Researcher: The target is a GIY-YIG nuclease family protein from Xanthomonadaceae.

Target sequence: MSMINMRRELRLITHSIHALFVYAACTEDGYVKVGISRTPFDRIYDIHCNSPSPVRAAQWVWVGSKQWAMRIEKMVCSEWTHRRTRGEWYWFDYANPTDKQEFHDTLSAVVEVVTKKRPEWNRLGPQKVQELILAGNKVAQQKKDQARGA

Starting nanobody, numbered sequentially: QVQLQESGGGLVQAGSSLRLACAATGSVLSLKYAGWYRQAPGKQRGMVAIIARGGYTEYADSVKGRFTISRDNAKNTVYLQMNSLKPEDTATYYCHAYVWGRIGSPPRATSYWGQGTQVTVSS

Predicted starting complex, target first:
Amino acid sequence: MSMINMRRELRLITHSIHALFVYAACTEDGYVKVGISRTPFDRIYDIHCNSPSPVRAAQWVWVGSKQWAMRIEKMVCSEWTHRRTRGEWYWFDYANPTDKQEFHDTLSAVVEVVTKKRPEWNRLGPQKVQELILAGNKVAQQKKDQARGA
Amino acid sequence: QVQLQESGGGLVQAGSSLRLACAATGSVLSLKYAGWYRQAPGKQRGMVAIIARGGYTEYADSVKGRFTISRDNAKNTVYLQMNSLKPEDTATYYCHAYVWGRIGSPPRATSYWGQGTQVTVSS
Repeated sequence: MSMINMRRELRLITHSIHALFVYAACTEDGYVKVGISRTPFDRIYDIHCNSPSPVRAAQWVWVGSKQWAMRIEKMVCSEWTHRRTRGEWYWFDYANPTDKQEFHDTLSAVVEVVTKKRPEWNRLGPQKVQELILAGNKVAQQKKDQARGA
Repeated sequence: QVQLQESGGGLVQAGSSLRLACAATGSVLSLKYAGWYRQAPGKQRGMVAIIARGGYTEYADSVKGRFTISRDNAKNTVYLQMNSLKPEDTATYYCHAYVWGRIGSPPRATSYWGQGTQVTVSS
């Protein structure tokens, strides 16, 4: 029951000046990118646009320290070395319950080790990721319109 | 069941070396990240060193250059080589490890703590 809808997430983020988040973005065919962002919605949108496969799921958590966020990212990527594909992508077989469990367990355990707090992930399933993508498309179109005809 | 077994503690003189070992045993598929933490009487438990599966390491500032964490994945074991020991290194040392185990279906990864091993460094 702890899933936060996208509109509530947007309100929380806009009230959180200088917030730093650790995120994971997941494509429909099992590729995952992990990183740090002050604006995870924008970052997930950018990842979607630069991926040959659409982003289908995403999650993020606020981390109060840049040093903690960097340590989390390094540890997670190091834990997934055996899954690394081209670039900074890691592959998980979503049909395999063991792979799904490893994905979730690793992210939560590393955040907890570094921050000494159990993470409360903000998670977006396919429907809410689609809403994020549509919102990003509107912003991108507005930027194109301003650049062409200002 | 998964258990962490620490070994290698003891009483030594300042300037000496010790090597701690932490073995994950039982229903273990693999050892993921692991680390050593220590707690002196009246103090909070603090990180000493951690090592991730892919080799990323981090050390507390107080032990950099003196301590080295390493791992043997075939043995599901993590080591802490402690050189140039000082009296302020006296503490109970705990292994903390994230372990992929055959507990349930599907297999689960969760963290475990060892029971602790005492390191005492006399002047």

Modeller: All structures and binding outcomes here are computed predictions, not measurements.

Researcher: The first candidate is Y33F. In CDR1, binder Tyr33 packs against target Met75, Glu79, Ala109, Val110 and Val113 and hydrogen-bonds to the Ala109 backbone. What happens without its hydroxyl?

Modeller: Predicted affinity increases greatly, making this the running best. Phe33 loses that bond but keeps the packing, and binder Lys32 gains a salt bridge to target Glu79. This largely hydrophobic patch probably suits a nonpolar side chain better.

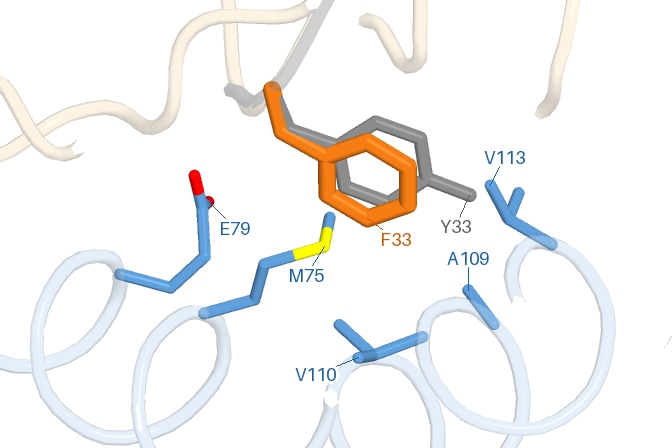
Y33F near target Met75, Glu79, Ala109, Val110 and Val113, with the old side chain gray, the new one orange and target residues blue. These views use one predicted model apiece and draw its polar contacts as dashes; the text counts only contacts that most of the models share.

Researcher: Next come K32Y, F33P and P107Y. Binder Lys32 pairs with target Glu79 and Glu102, Phe33 covers the hydrophobic patch, and CDR3's Pro107 touches target Thr98.

Modeller: Computed binding goes down sharply, so we keep the running best. No reliable complex emerges, and the mutations' effects cannot be separated.

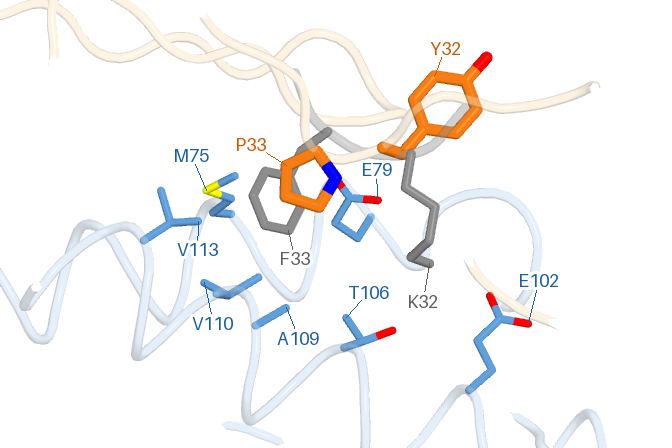
F33P and K32Y near target Met75, Glu79, Glu102 and Val113.

Researcher: How about Y56F, H96Y and A109P? Binder Tyr56 in CDR2 rests on target Lys74 and Met75, His96 has no lasting contact, and the binder's Ala109 backbone bonds to target Asp105.

Modeller: This candidate is far inferior by the score and is dropped. Phe56 keeps the packing and Tyr96 reaches target Val113, but binder Lys32 loses its bonds to target Glu79 and Thr106. Pro109, lacking an amide hydrogen, loses the bond to Asp105, which may contribute.

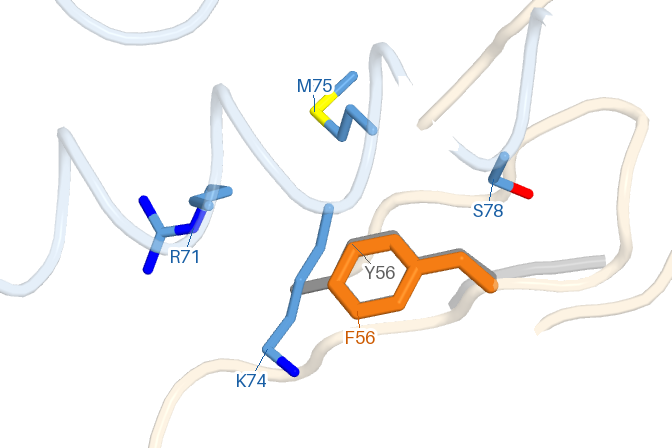
Y56F near target Arg71, Lys74, Met75 and Ser78.

Researcher: And G54L alone? In CDR2, binder Gly54 hydrogen-bonds to both the backbone and side chain of target Ser78.

Modeller: It is predicted to be strongly deleterious and is discarded. The model finds no convincing binding mode. Such a close backbone approach probably leaves little room for a side chain.

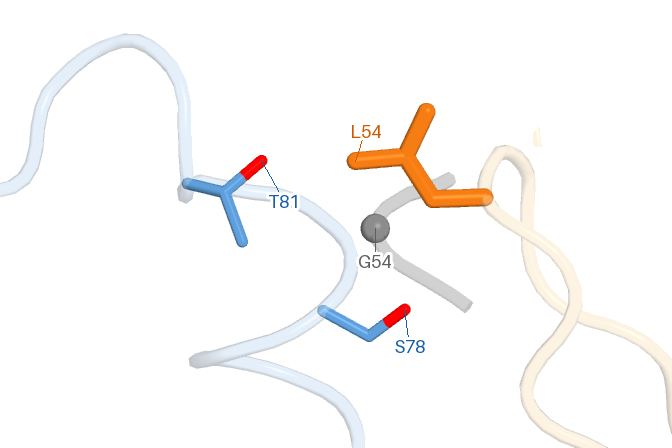
G54L near target Ser78 and Thr81.

Researcher: What about K32Y and P107Y with A109L? These replace the binder lysine at target Glu79 and Glu102, the proline at Thr98 and the alanine at Asp105.

Modeller: Predicted binding is improved, and all three enter the running best. Tyr32 lies against both glutamates and hydrogen-bonds to Glu102, while Tyr107 stays on Thr98. Leu109 keeps the backbone bond and packs on target Asp105 and Thr106. Binder Arg53 gains a salt bridge to Glu79. Broader packing may explain the gain, though no one mutation can be credited.

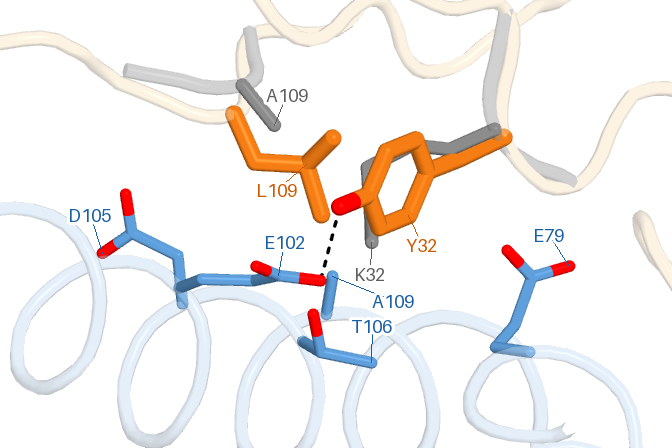
K32Y and A109L near target Glu79, Glu102, Asp105 and Thr106.

Researcher: Now take Y56L, W100E, Y107N and L109Q. Binder Tyr56 sits on target Lys74 and Met75, Trp100 on Thr98, Gln101 and Glu102, Tyr107 on Thr98, and Leu109 on Asp105 and Thr106.

Modeller: Predicted affinity decreases steeply, with no dependable pose, so none is kept. Removing so much aromatic and hydrophobic surface, while adding a negative charge near Glu102, is a plausible cause.

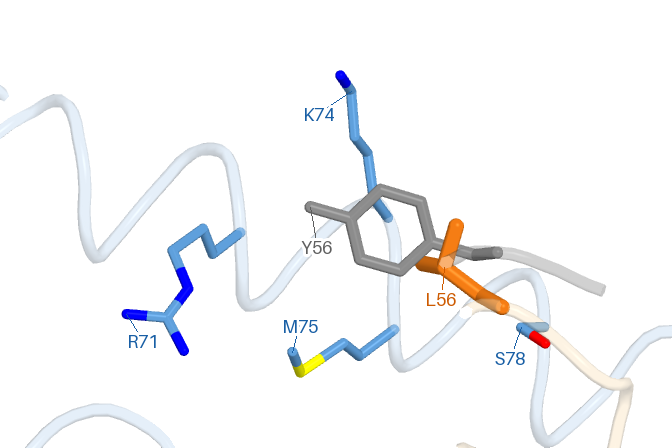
Y56L near target Arg71, Lys74, Met75 and Ser78.

Researcher: What does P106R do? Binder Pro106, in CDR3, only grazes target Gln101.

Modeller: It is predicted to be roughly neutral, and the running best stands. Arginine also just brushes Gln101, so this position seems peripheral.

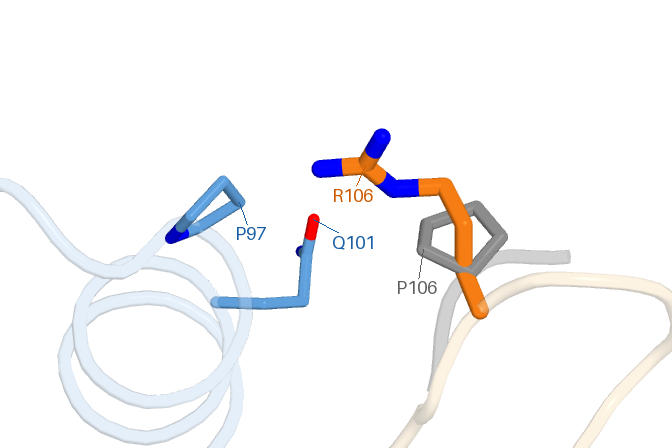
P106R near target Pro97 and Gln101.

Researcher: Consider S30G, F33P, Y56F and P106R. Binder Ser30 has no stable contact, Phe33 covers the hydrophobic patch, Tyr56 lies on target Lys74 and Met75, and Pro106 skims Gln101.

Modeller: Computed binding goes up, and this becomes the running best. Pro33 covers less, touching target Glu79 and Val113, but binder Ile50 now reaches Val113 and Ala52 meets Met75 and Ser78. Phe56 keeps its contacts, Gly30 and Arg106 make no persistent ones, and binder Arg53 loses its salt bridges. CDR2 may settle closer, though no mutation is isolated. Evidently F33P and Y56F, both in earlier discarded candidates, are tolerated in this combination.

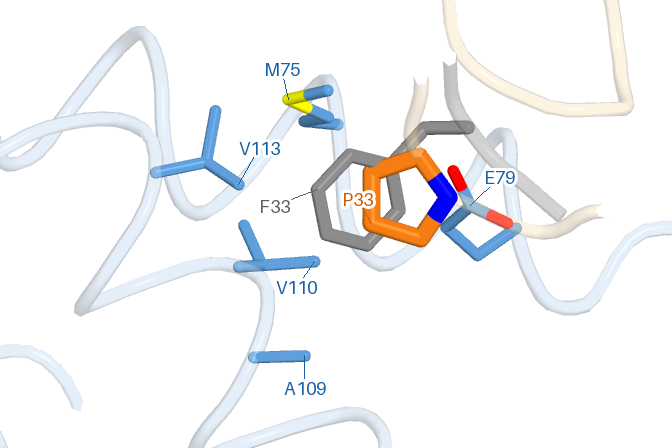
F33P near target Met75, Glu79, Ala109, Val110 and Val113.

Researcher: Next are R53E, F56Y, Y98K and R106Y. Binder Arg53 lies against target Glu79, and Phe56 against Lys74 and Met75. CDR3's Tyr98 packs on target Ala109 and Val113 and bonds to Glu112, while Arg106 is free.

Modeller: Predicted binding is greatly reduced, with no trustworthy complex, and we discard the set. Glu53 might repel Glu79, and Lys98 would put charge on a hydrophobic surface, but neither is tested alone.

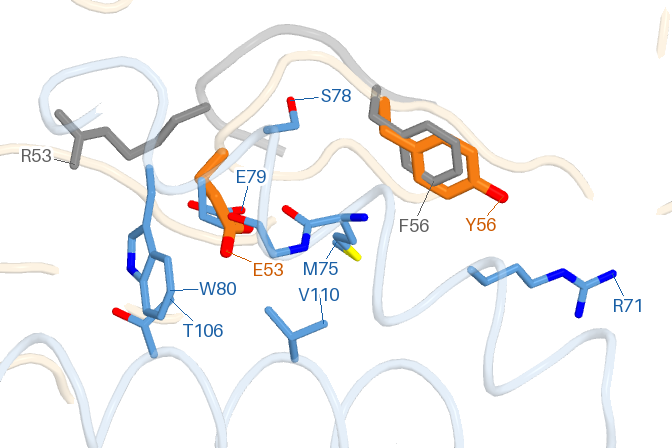
R53E and F56Y near target Met75, Ser78 and Glu79.

Researcher: And A52M, E58G, Y98F and R106K? Binder Ala52 nestles against target Met75, Ser78 and Glu79, Glu58 forms a salt bridge with Arg71, Tyr98 bonds to Glu112, and Arg106 has no steady partner.

Modeller: The candidate is far inferior by the score, so the running best stays. Its placement is uncertain. Methionine may crowd a snug site, while Gly58 and Phe98 remove the groups that bond to Arg71 and Glu112.

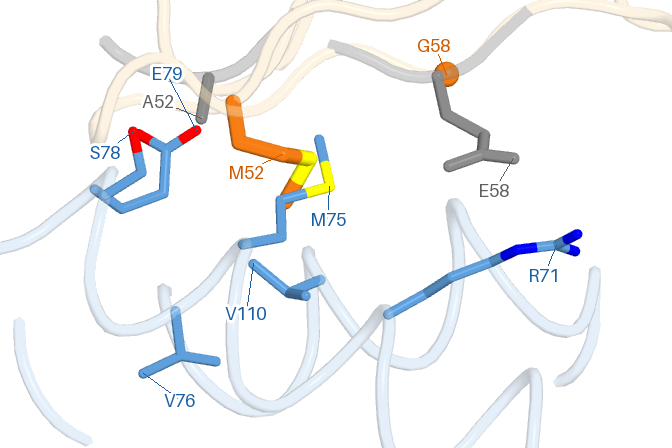
A52M and E58G near target Arg71, Met75, Ser78 and Glu79.

Researcher: What about G54T, at the binder glycine that bonds to target Ser78?

Modeller: Predicted affinity decreases, and glycine stays. Thr54 makes its own hydrogen bonds to Ser78 and touches target Thr81, but the backbone-to-backbone bond disappears, as does binder Ala52's packing on Ser78. Like the leucine result, this suggests that a side chain here hinders close approach.

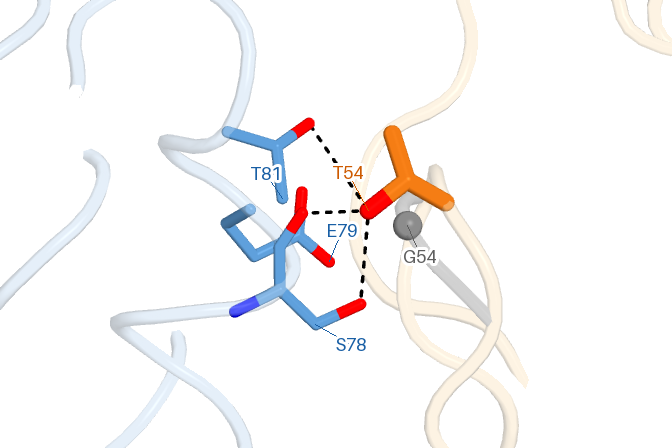
G54T near target Ser78, Glu79 and Thr81.

Researcher: Then I51L? Binder Ile51, in CDR2, makes only glancing contact with target Met75 and Glu79.

Modeller: Computed binding goes down, so it is left out. Leu51 hardly meets the target either, yet binder Tyr32 loses target Glu102, and Pro33 shifts from Val113 to Met75. Direct contacts don't explain this, so the effect may run through loop positioning.

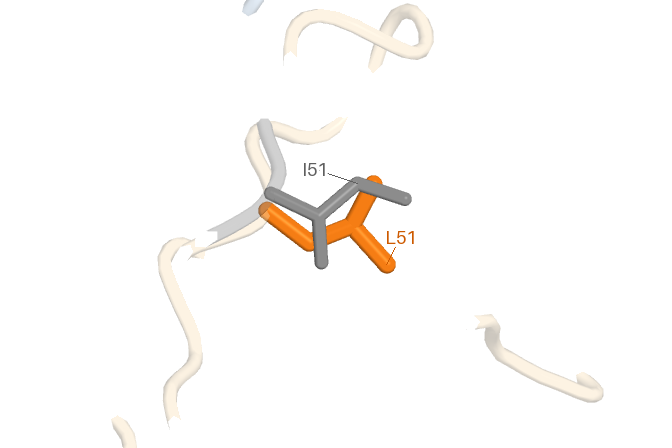
I51L in the binder, with no target residue close enough to be drawn.

Researcher: How do R53Q, R108K and L109R fare? Binder Arg53 rests on target Glu79, Arg108 touches Gln101 and forms a salt bridge with Asp105, and Leu109 packs on Asp105 and Thr106.

Modeller: Together they are predicted to be highly deleterious and are rejected. No clear pose remains to show why. Adding positive charge near Asp105 does not appear sufficient to offset the other changes.

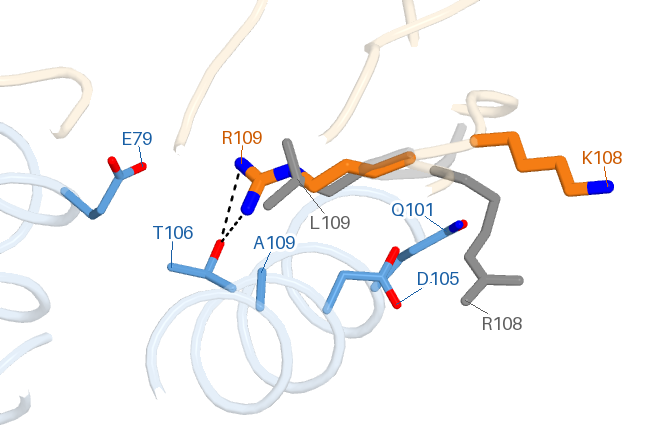
L109R and R108K near target Gln101, Asp105 and Thr106.

Researcher: Take G55N, F56L and R106K. The backbones of binder Gly55 and Phe56 bond to target Ser78, the ring covers Lys74 and Met75, and Arg106 lacks a regular contact.

Modeller: Predicted binding is much reduced, and the running best holds. The complex cannot be modelled reliably. Asn55 may disturb the turn and Leu56 may cover less surface, but their effects are confounded.

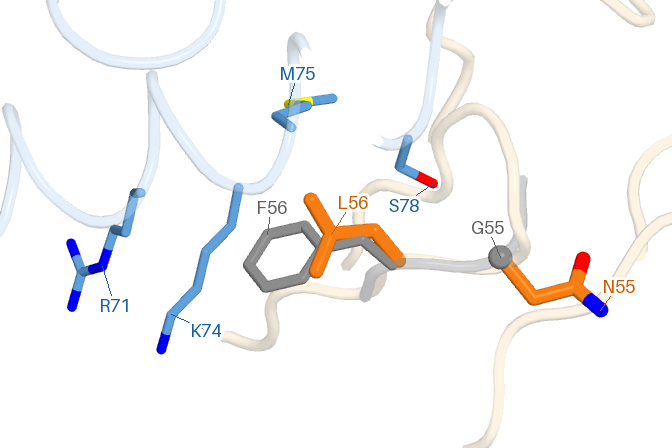
F56L and G55N near target Lys74, Met75 and Ser78.

Researcher: What of Y32L? Binder Tyr32 packs against target Glu79 and Glu102 and hydrogen-bonds to the latter.

Modeller: It is inferior by the score, so tyrosine stays. Leu32 retains Glu79 but loses Glu102, even though binder Arg53 picks up a salt bridge there. Tyrosine's reach and hydroxyl probably suit this acidic pair.

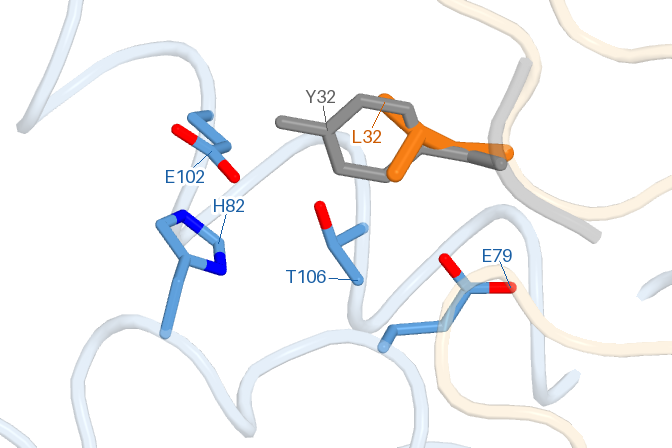
Y32L near target Glu79, His82, Glu102 and Thr106.

Researcher: And L109A? Binder Leu109 packs on target Asp105 and Thr106, with a backbone bond to Asp105.

Modeller: Predicted affinity decreases, and leucine is retained. Alanine keeps the bond but loses Thr106, and binder Tyr32 loses target Glu102. Leucine's bulk probably helps seat the interface.

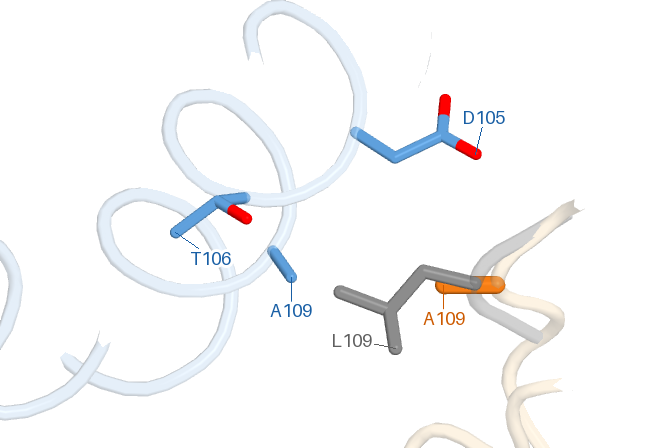
L109A near target Asp105, Thr106 and Ala109.

Researcher: Which design is best overall?

Modeller: The eighth candidate, carrying S30G, K32Y, Y33P, Y56F, P106R, P107Y and A109L relative to the start. Its predicted binding is greatly improved, and its interface is confidently modelled.

Final sequence: QVQLQESGGGLVQAGSSLRLACAATGSVLGLYPAGWYRQAPGKQRGMVAIIARGGFTEYADSVKGRFTISRDNAKNTVYLQMNSLKPEDTATYYCHAYVWGRIGSRYRLTSYWGQGTQVTVSS

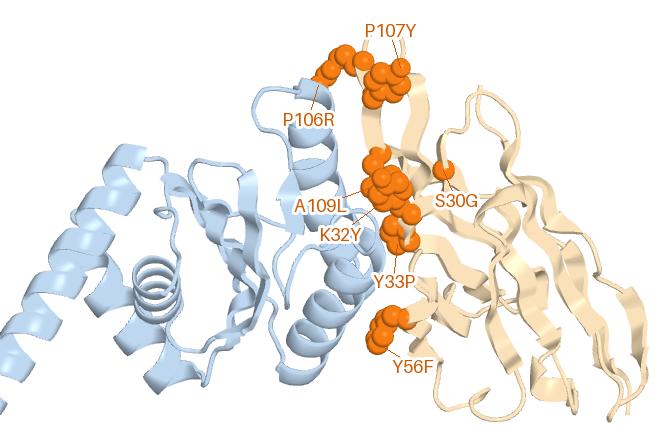
The final complex, with the target pale blue, the binder pale orange and side chains differing from the start as orange spheres.

Researcher: What does this target want from a binder?

Modeller: The predictions favor nonpolar coverage of target Met75 and Val113, supplied by binder Pro33, Ile50, a small Ala52 and an aromatic at 56. They favor glycine at binder 54 against target Ser78, tyrosine at 32 across Glu79 and Glu102, and leucine at 109 over Asp105 and Thr106, with its backbone bond intact. Isoleucine is preferred at 51, while 106 appears tolerant.

The best model also pairs binder Glu58 with target Arg71, Arg108 with Asp105, and Tyr98 with Glu112, and uses Gly55, Arg53 and Trp100, though none of these is tested alone. The predictions argue against a side chain at 54 and against shrinking 32 or 109. With less certainty, they disfavor crowding the CDR2 turn or trading packed aromatics for charged residues.